Researcher: The target is an HPt domain-containing protein from Gilvibacter, possibly a single domain of it: MEQPNLDYLKEISDGQPEVIAQFVGIIKEEFPGEFEQYQQLMKEKDWQHAAAMVHKLKHKISILGLKEGRAVAVTHEDALKGGDYQHSEAFAAVLNKIEVFLKDK

The starting binder is a nanobody: QVQLVESGGGLVQPGGSLRLSCAASGFTISDSYFNWYRQVPGQGLEWVTSITYEGRKIYADSVKGRFTVSRDNPKSTVSLQMNSLKPEDTGVYYCMAIVFDPDLSFHWGQGTQVTVSS

Predicted complex (target, then binder):
């Protein structure tokens, strides 16, 4: 079972803790609002704008090393563009992993 | 094919300014993060600054207040305005792009030399 991690951020920073901390800081600043906006758009059944928010969240999912989570995000974004929300539970599980991970940072 | 080409390096006196440019092609730059790194001879790469696809910017403490990163998506360029240059800013400056589609990948330019010397 994959978990969020800092392996990519460590690679691009050559392991420098202060650089990793600044990237993590951006993610911590941006992610809660993006998650909340996504949830609101799904509640409103605004599938097109929800898909756009999934696209933004996919970048954070990717940089936090969630390869399977990224695949879920790609599928969910594409489905939402056609009004299909069947992947919403799987995608929410990915976002919850990130939320938990970021509380420890 | 992803390409990043840096330009604008050169020799400048302490206190001077330079503007570096990174010309990007072969990917959707509006969806990418861009980063500047520098390499001092005999040392590893030092991260300088990053800019997200939404235009959020972060800076190393050593350059904060002196350097400004910017992006011009229509022109497919990222720029680094370097003011109040110091001898310790000397190095080879690299542009790096984090490309998220179709898969996460990291791409580097070939670098441009900046020399700050009396």

Where do they meet?

Modeller: The site is mostly helical. The target offers hydrophobic Y8, I12, V19, F23, I26 and I63, acidic E29, E30 and E34, and histidines and basic residues including H55, K56, K58, H59 and R70. The binder uses all three CDR loops and some framework. Numbering is sequential along each chain rather than by an antibody scheme. Structures and outcomes alike are computed, not measured, with each effect judged by comparing predicted interfaces.

Researcher: The first trial changes the binder's Y to T at position 59 in CDR2, and D to R at position 101 in CDR3. Y59 grazes target Q22, and D101 forms salt bridges with target K58 and R70. How does it fare?

Modeller: It scores far below the starting design, which remains the running best. T59 still grazes Q22, but R101 loses both bridges and puts positive charge near K58. Repulsion is a plausible cause, though the replacements are not separated.

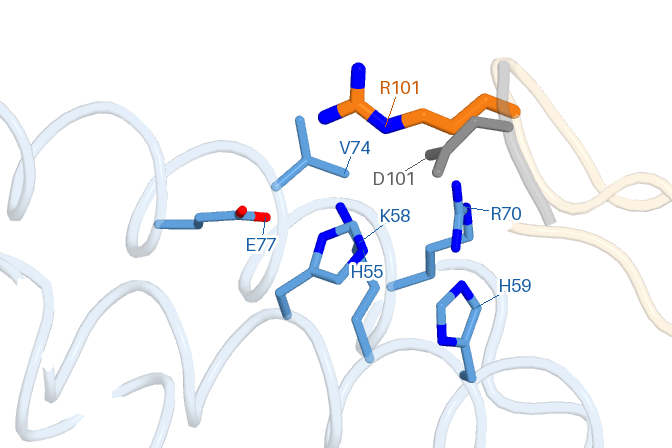
D to R at position 101 near target K58 and R70, with the old side chain gray, the new one orange and target residues blue. Here and below, any dashes link polar atoms that lie close in one sampled model; the text counts only contacts that most of the models share.

Researcher: What about F to L at position 106? This CDR3 ring rests against target Y8, E11 and I12.

Modeller: That scores below the running best. L106 touches target I12 and S13, the pose shifts, and binder Y37 loses its hydrogen bond to the I12 backbone. Short, branched leucine probably cannot span the surface the ring covers.

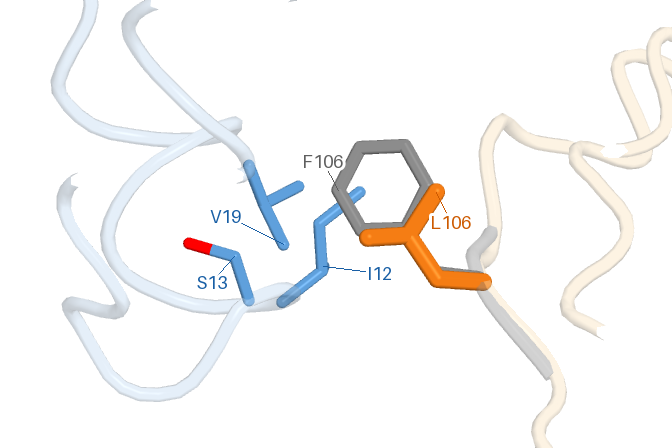
F to L at position 106 near target I12, S13 and V19, with the old binder overlaid on the new pose.

Researcher: Next, in CDR3, come I to V at position 98, F to W at position 100 and P to E at position 102. I98 brushes target I12 and I63, F100 lies against H59, and the backbones of F100 and P102 hydrogen-bond to R70.

Modeller: Together they score below the running best. The binder shifts, V98 meets target F23, and W100 covers H59, S62 and I63. Both backbone bonds to R70 disappear, which may matter, but no single replacement can be blamed.

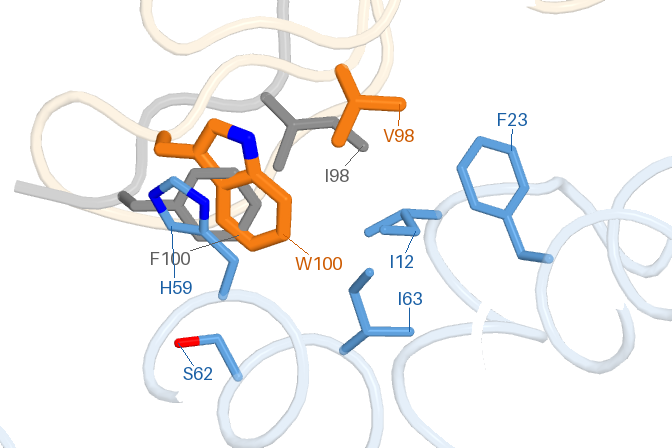
F to W at position 100 and I to V at position 98, with target I12, F23, H59, S62 and I63.

Researcher: And Y to W at position 59, where the tyrosine only skims target Q22?

Modeller: It scores level with the running best and is not kept. W59 hydrogen-bonds to Q22 through its backbone, so the larger ring apparently adds little.

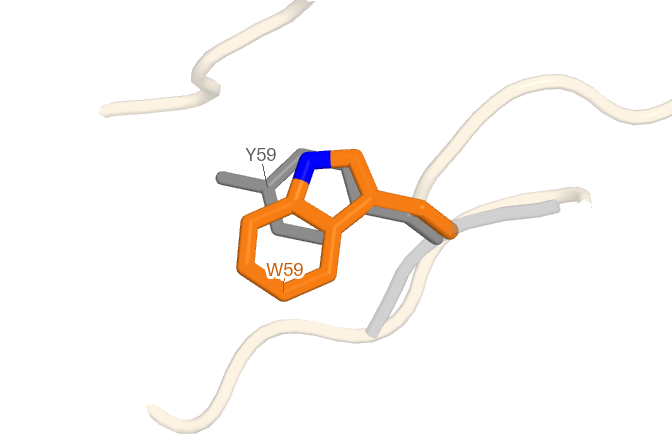
Y to W at position 59, with no target residue close enough to draw.

Researcher: Take F to T at position 100, replacing the ring that lies against target H59.

Modeller: The design scores below the running best. T100 keeps the backbone bond to target R70, and both it and binder D31 hydrogen-bond to H59. Those polar contacts seem a poor substitute for aromatic packing.

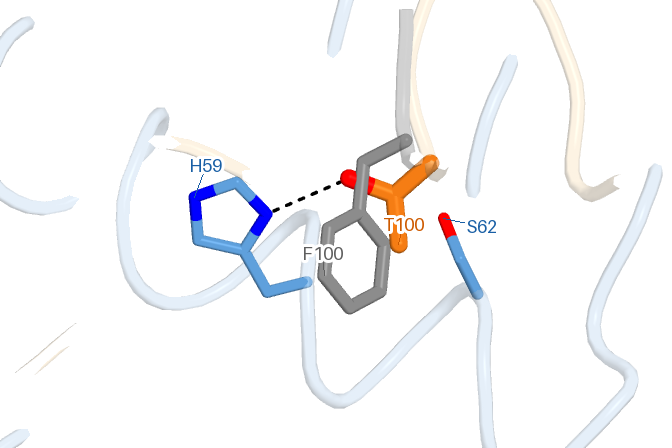
F to T at position 100, with target H59 and S62.

Researcher: Now pair I to F at position 58 with D to S at position 101. I58, in CDR2, sits against target Q22 and I26, while D101 bridges to K58 and R70.

Modeller: The pair scores far below the running best. The pose moves, F58 lies against target I26, E29 and E30, and S101 finds no lasting partner. The added bulk, the lost charge or both could be responsible.

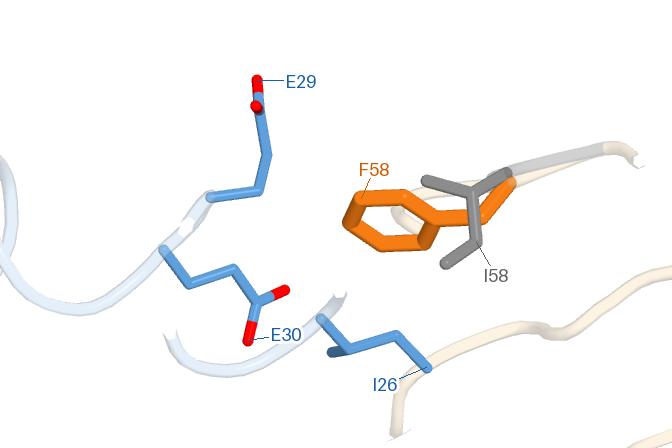
I to F at position 58 near target I26, E29 and E30, with the old binder overlaid on the new pose.

Researcher: What of E to Y at position 54 with I to L at position 58? E54, in CDR2, bridges to target K56 but sits near the like charges of E30 and E34. I58 touches Q22 and I26.

Modeller: This scores about even with the running best, which stands. Y54 lies against target E30 and E34 and hydrogen-bonds to E34, while L58 adds contact with F23. Relief from repulsion may be offset by the lost salt bridge.

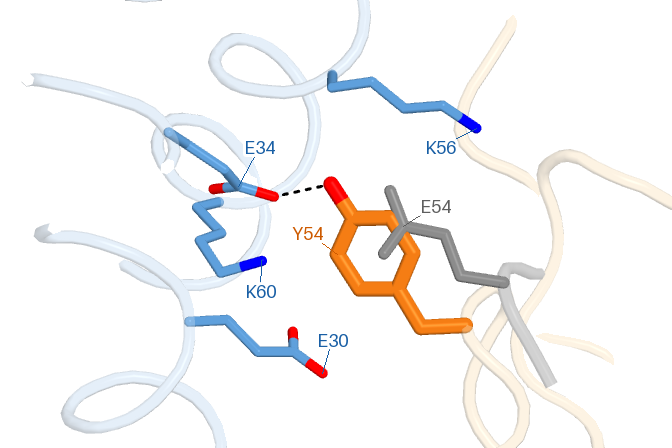
E to Y at position 54, with target E30, E34, K56 and K60.

Researcher: Consider N to D at position 35, Y to K at position 53 and D to S at position 101. N35 in CDR1 grazes target F23, Y53 in CDR2 rests on K56 and H59, and D101 pairs with K58 and R70.

Modeller: That combination scores far below the running best. The prediction yields no reliable placement, so there are no new contacts to explain the result.

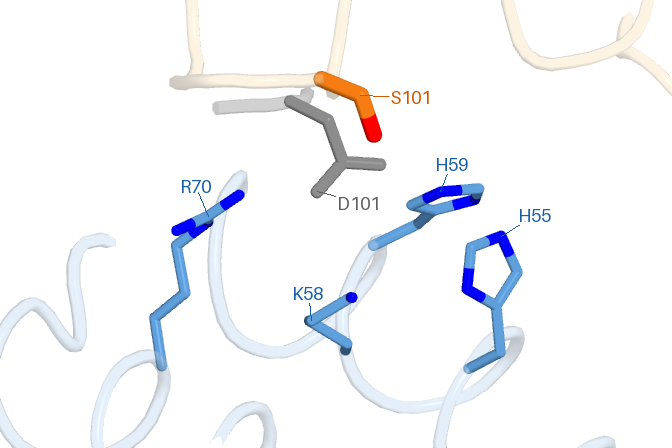
D to S at position 101, with target H55, K58, H59 and R70.

Researcher: How about E to R at position 54 with P to D at position 102? E54 faces target E30 and E34 while bridging to K56, and P102 bonds to R70 through its backbone.

Modeller: This scores above the running best, and both replacements carry forward. R54 lies against target E30 and forms a salt bridge with E34, despite nearby K60. D102 keeps the backbone bond, and binder Y53 gains a hydrogen bond to E34, although D101 loses its bridge to K58. Turning repulsion into attraction at position 54 is a likely explanation, but D102 may contribute.

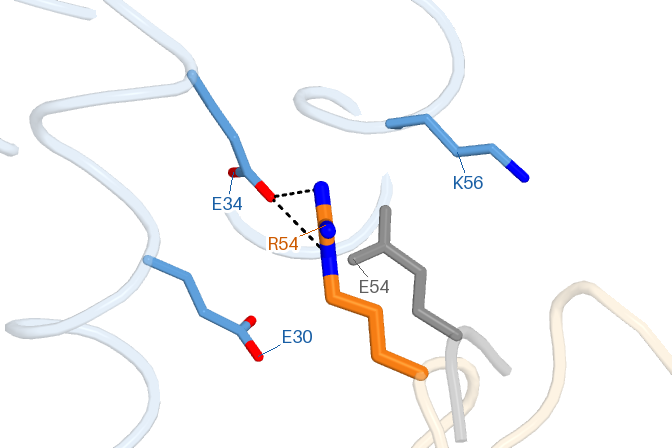
E to R at position 54, with target E30, E34 and K56.

Researcher: On that design, take D to E at position 31 and D to E at position 101. D31, in CDR1, hydrogen-bonds to target H55, bridges to K56 and touches H59. D101 now only brushes R70.

Modeller: The longer acids score below the running best. E31 hydrogen-bonds to both histidines but loses K56, and E101 still only brushes R70. Binder D103 also loses its bridge to R70, so the CDR3 loop may be disturbed.

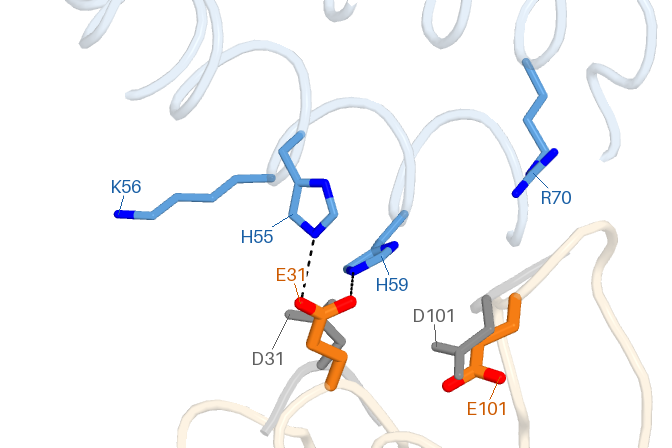
D to E at positions 31 and 101, with target H55, K56, H59 and R70.

Researcher: What does I to V at position 98 do alone? The isoleucine now presses against target I12 and I63.

Modeller: It scores above the running best and is kept. V98 holds on to I12 and gives up I63. The contacts do not explain the gain, though a smaller side chain may fit more easily. Its earlier failure came with other replacements and a different parent design.

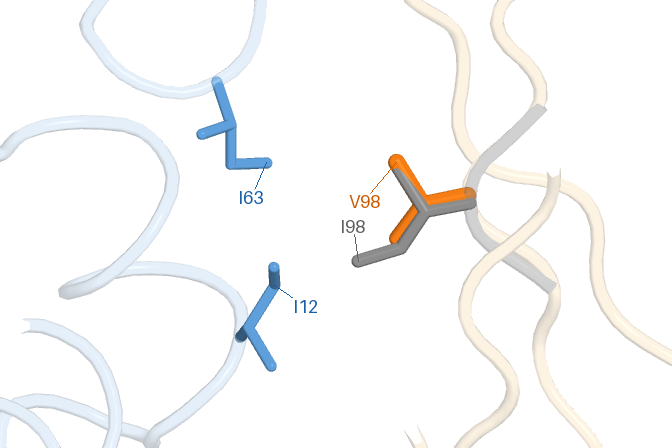
I to V at position 98, with target I12 and I63.

Researcher: Next are Y to M at position 33, in CDR1, and I to Y at position 58. Both old residues touch target F23, and I58 also meets Q22.

Modeller: The result scores far below the running best. M33 keeps F23, but Y58 moves to target I26, E29 and E30, hydrogen-bonding to E30. The pose shifts, and binder Y37 and W47 lose their contacts with I12 and V19. This resembles the phenylalanine trial, suggesting that a ring at position 58 displaces the binder, though neither trial isolates it.

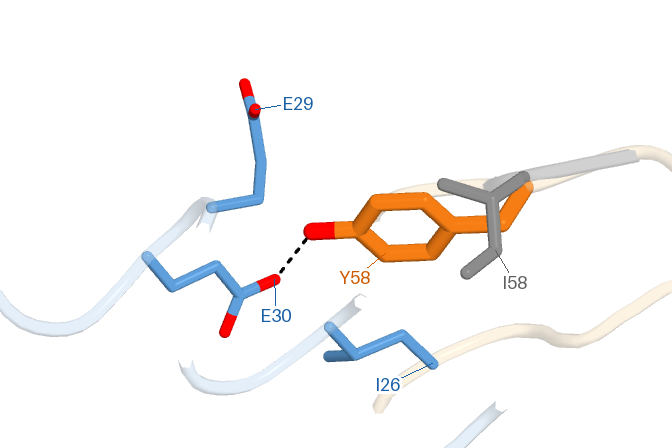
I to Y at position 58 near target I26, E29 and E30, with the old binder overlaid on the new pose.

Researcher: Take D to F at position 31, T to Y at position 52 and R to Y at position 56. D31 engages target H55, K56 and H59. In CDR2, T52 skims I26, while R56 lies against I26 and bridges to E29.

Modeller: These score far below the running best, and the model cannot place the binder with confidence. Swapping charged partners for bulky rings could be the cause, but that is conjecture.

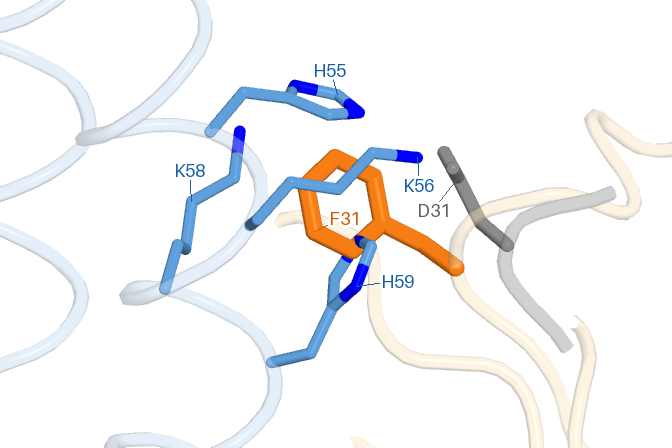
D to F at position 31 near target H55, K56, K58 and H59, with the variant overlaid on the earlier pose.

Researcher: And S to F at position 50 with T to S at position 52? S50, in CDR2, touches target F23, and T52 skims I26.

Modeller: They score far below the running best. F50 reaches target F23 and I26, while S52 has no stable contact. Binder Y33 loses F23 and F100 loses I63, so the new ring may crowd out existing packing.

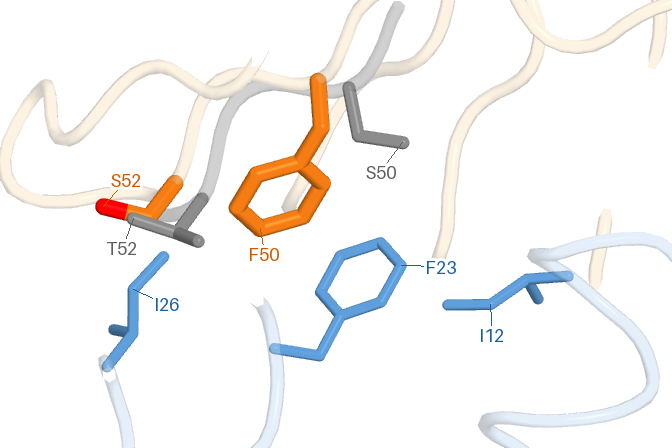
S to F at position 50 and T to S at position 52, with target I12, F23 and I26.

Researcher: What about D to E at position 31 with F to M at position 106? D31 meets target H55, K56 and H59, and F106 rests on E11 and I12.

Modeller: It scores on a par with the running best, which stays. E31 trades K56 for hydrogen bonds and packing with both histidines. M106 covers target Y8, E11 and I12, so methionine may have the reach that leucine lacks.

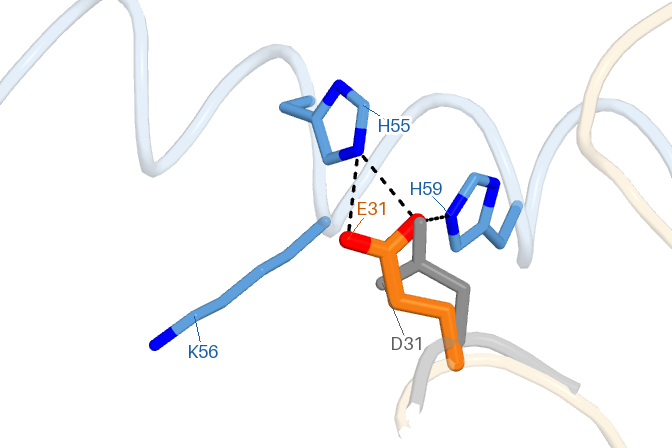
D to E at position 31, with target H55, K56 and H59.

Researcher: Now combine D to E at position 31, Y to D at position 53 and D to E at position 103. D31 has the same partners, Y53 hydrogen-bonds to target E34 and lies against K56, and D103 in CDR3 bridges to R70.

Modeller: This scores above the running best, and all three are kept. E31 retains target H55 and H59, but D53 has no persistent partner, E103 only grazes R70, and binder F100 loses its backbone bond to R70. These contacts do not account for the improvement, and no replacement can take sole credit.

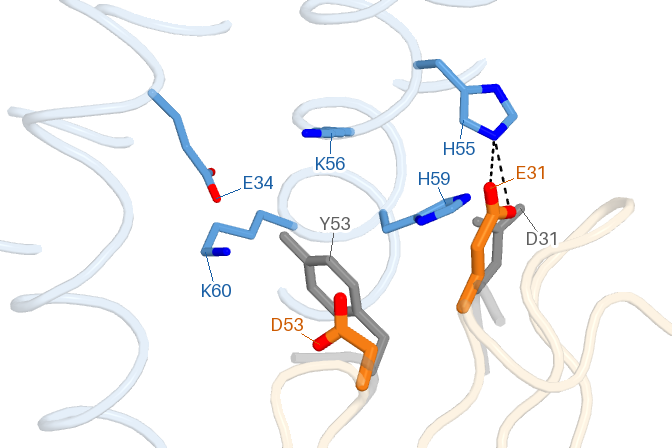
D to E at position 31 and Y to D at position 53, with target E34, H55, K56, H59 and K60.

Researcher: Which design is best overall?

Modeller: That last one, which scores far above the start and has a confidently predicted interface. It carries E31, D53, R54, V98, D102 and E103: QVQLVESGGGLVQPGGSLRLSCAASGFTISESYFNWYRQVPGQGLEWVTSITDRGRKIYADSVKGRFTVSRDNPKSTVSLQMNSLKPEDTGVYYCMAVVFDDELSFHWGQGTQVTVSS

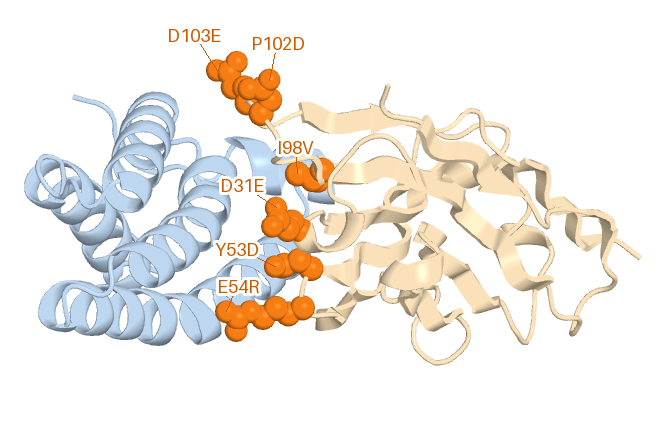
The final complex, with the target pale blue, the binder pale orange and side chains that differ from the start as orange spheres.

Researcher: What does this target want from a binder?

Modeller: The predictions favor hydrophobic packing bordered by matched charges. In CDR3, they favor phenylalanine at position 100 against target H59, S62 and I63, valine at 98 against I12, and a long hydrophobic side chain at 106 over Y8, E11 and I12, supported by L104. Binder Y33, S50 and an aliphatic residue at 58 cover target F23, while framework Y37 and W47 hold the I12 backbone and V19.

Around that core, they favor arginines at binder positions 54 and 56 facing target E29, E30 and E34, an acid at 31 beside H55 and H59, and a backbone bond from 102 to R70. Aspartate at 101 is worth keeping, since every design without it scores lower, although each carries other replacements too.

The predictions discourage threonine at 100, leucine at 106 and, less certainly, rings at 50 or 58 and positive charge near target K58. Extra contacts alone are a poor guide, especially when they come with a shifted pose.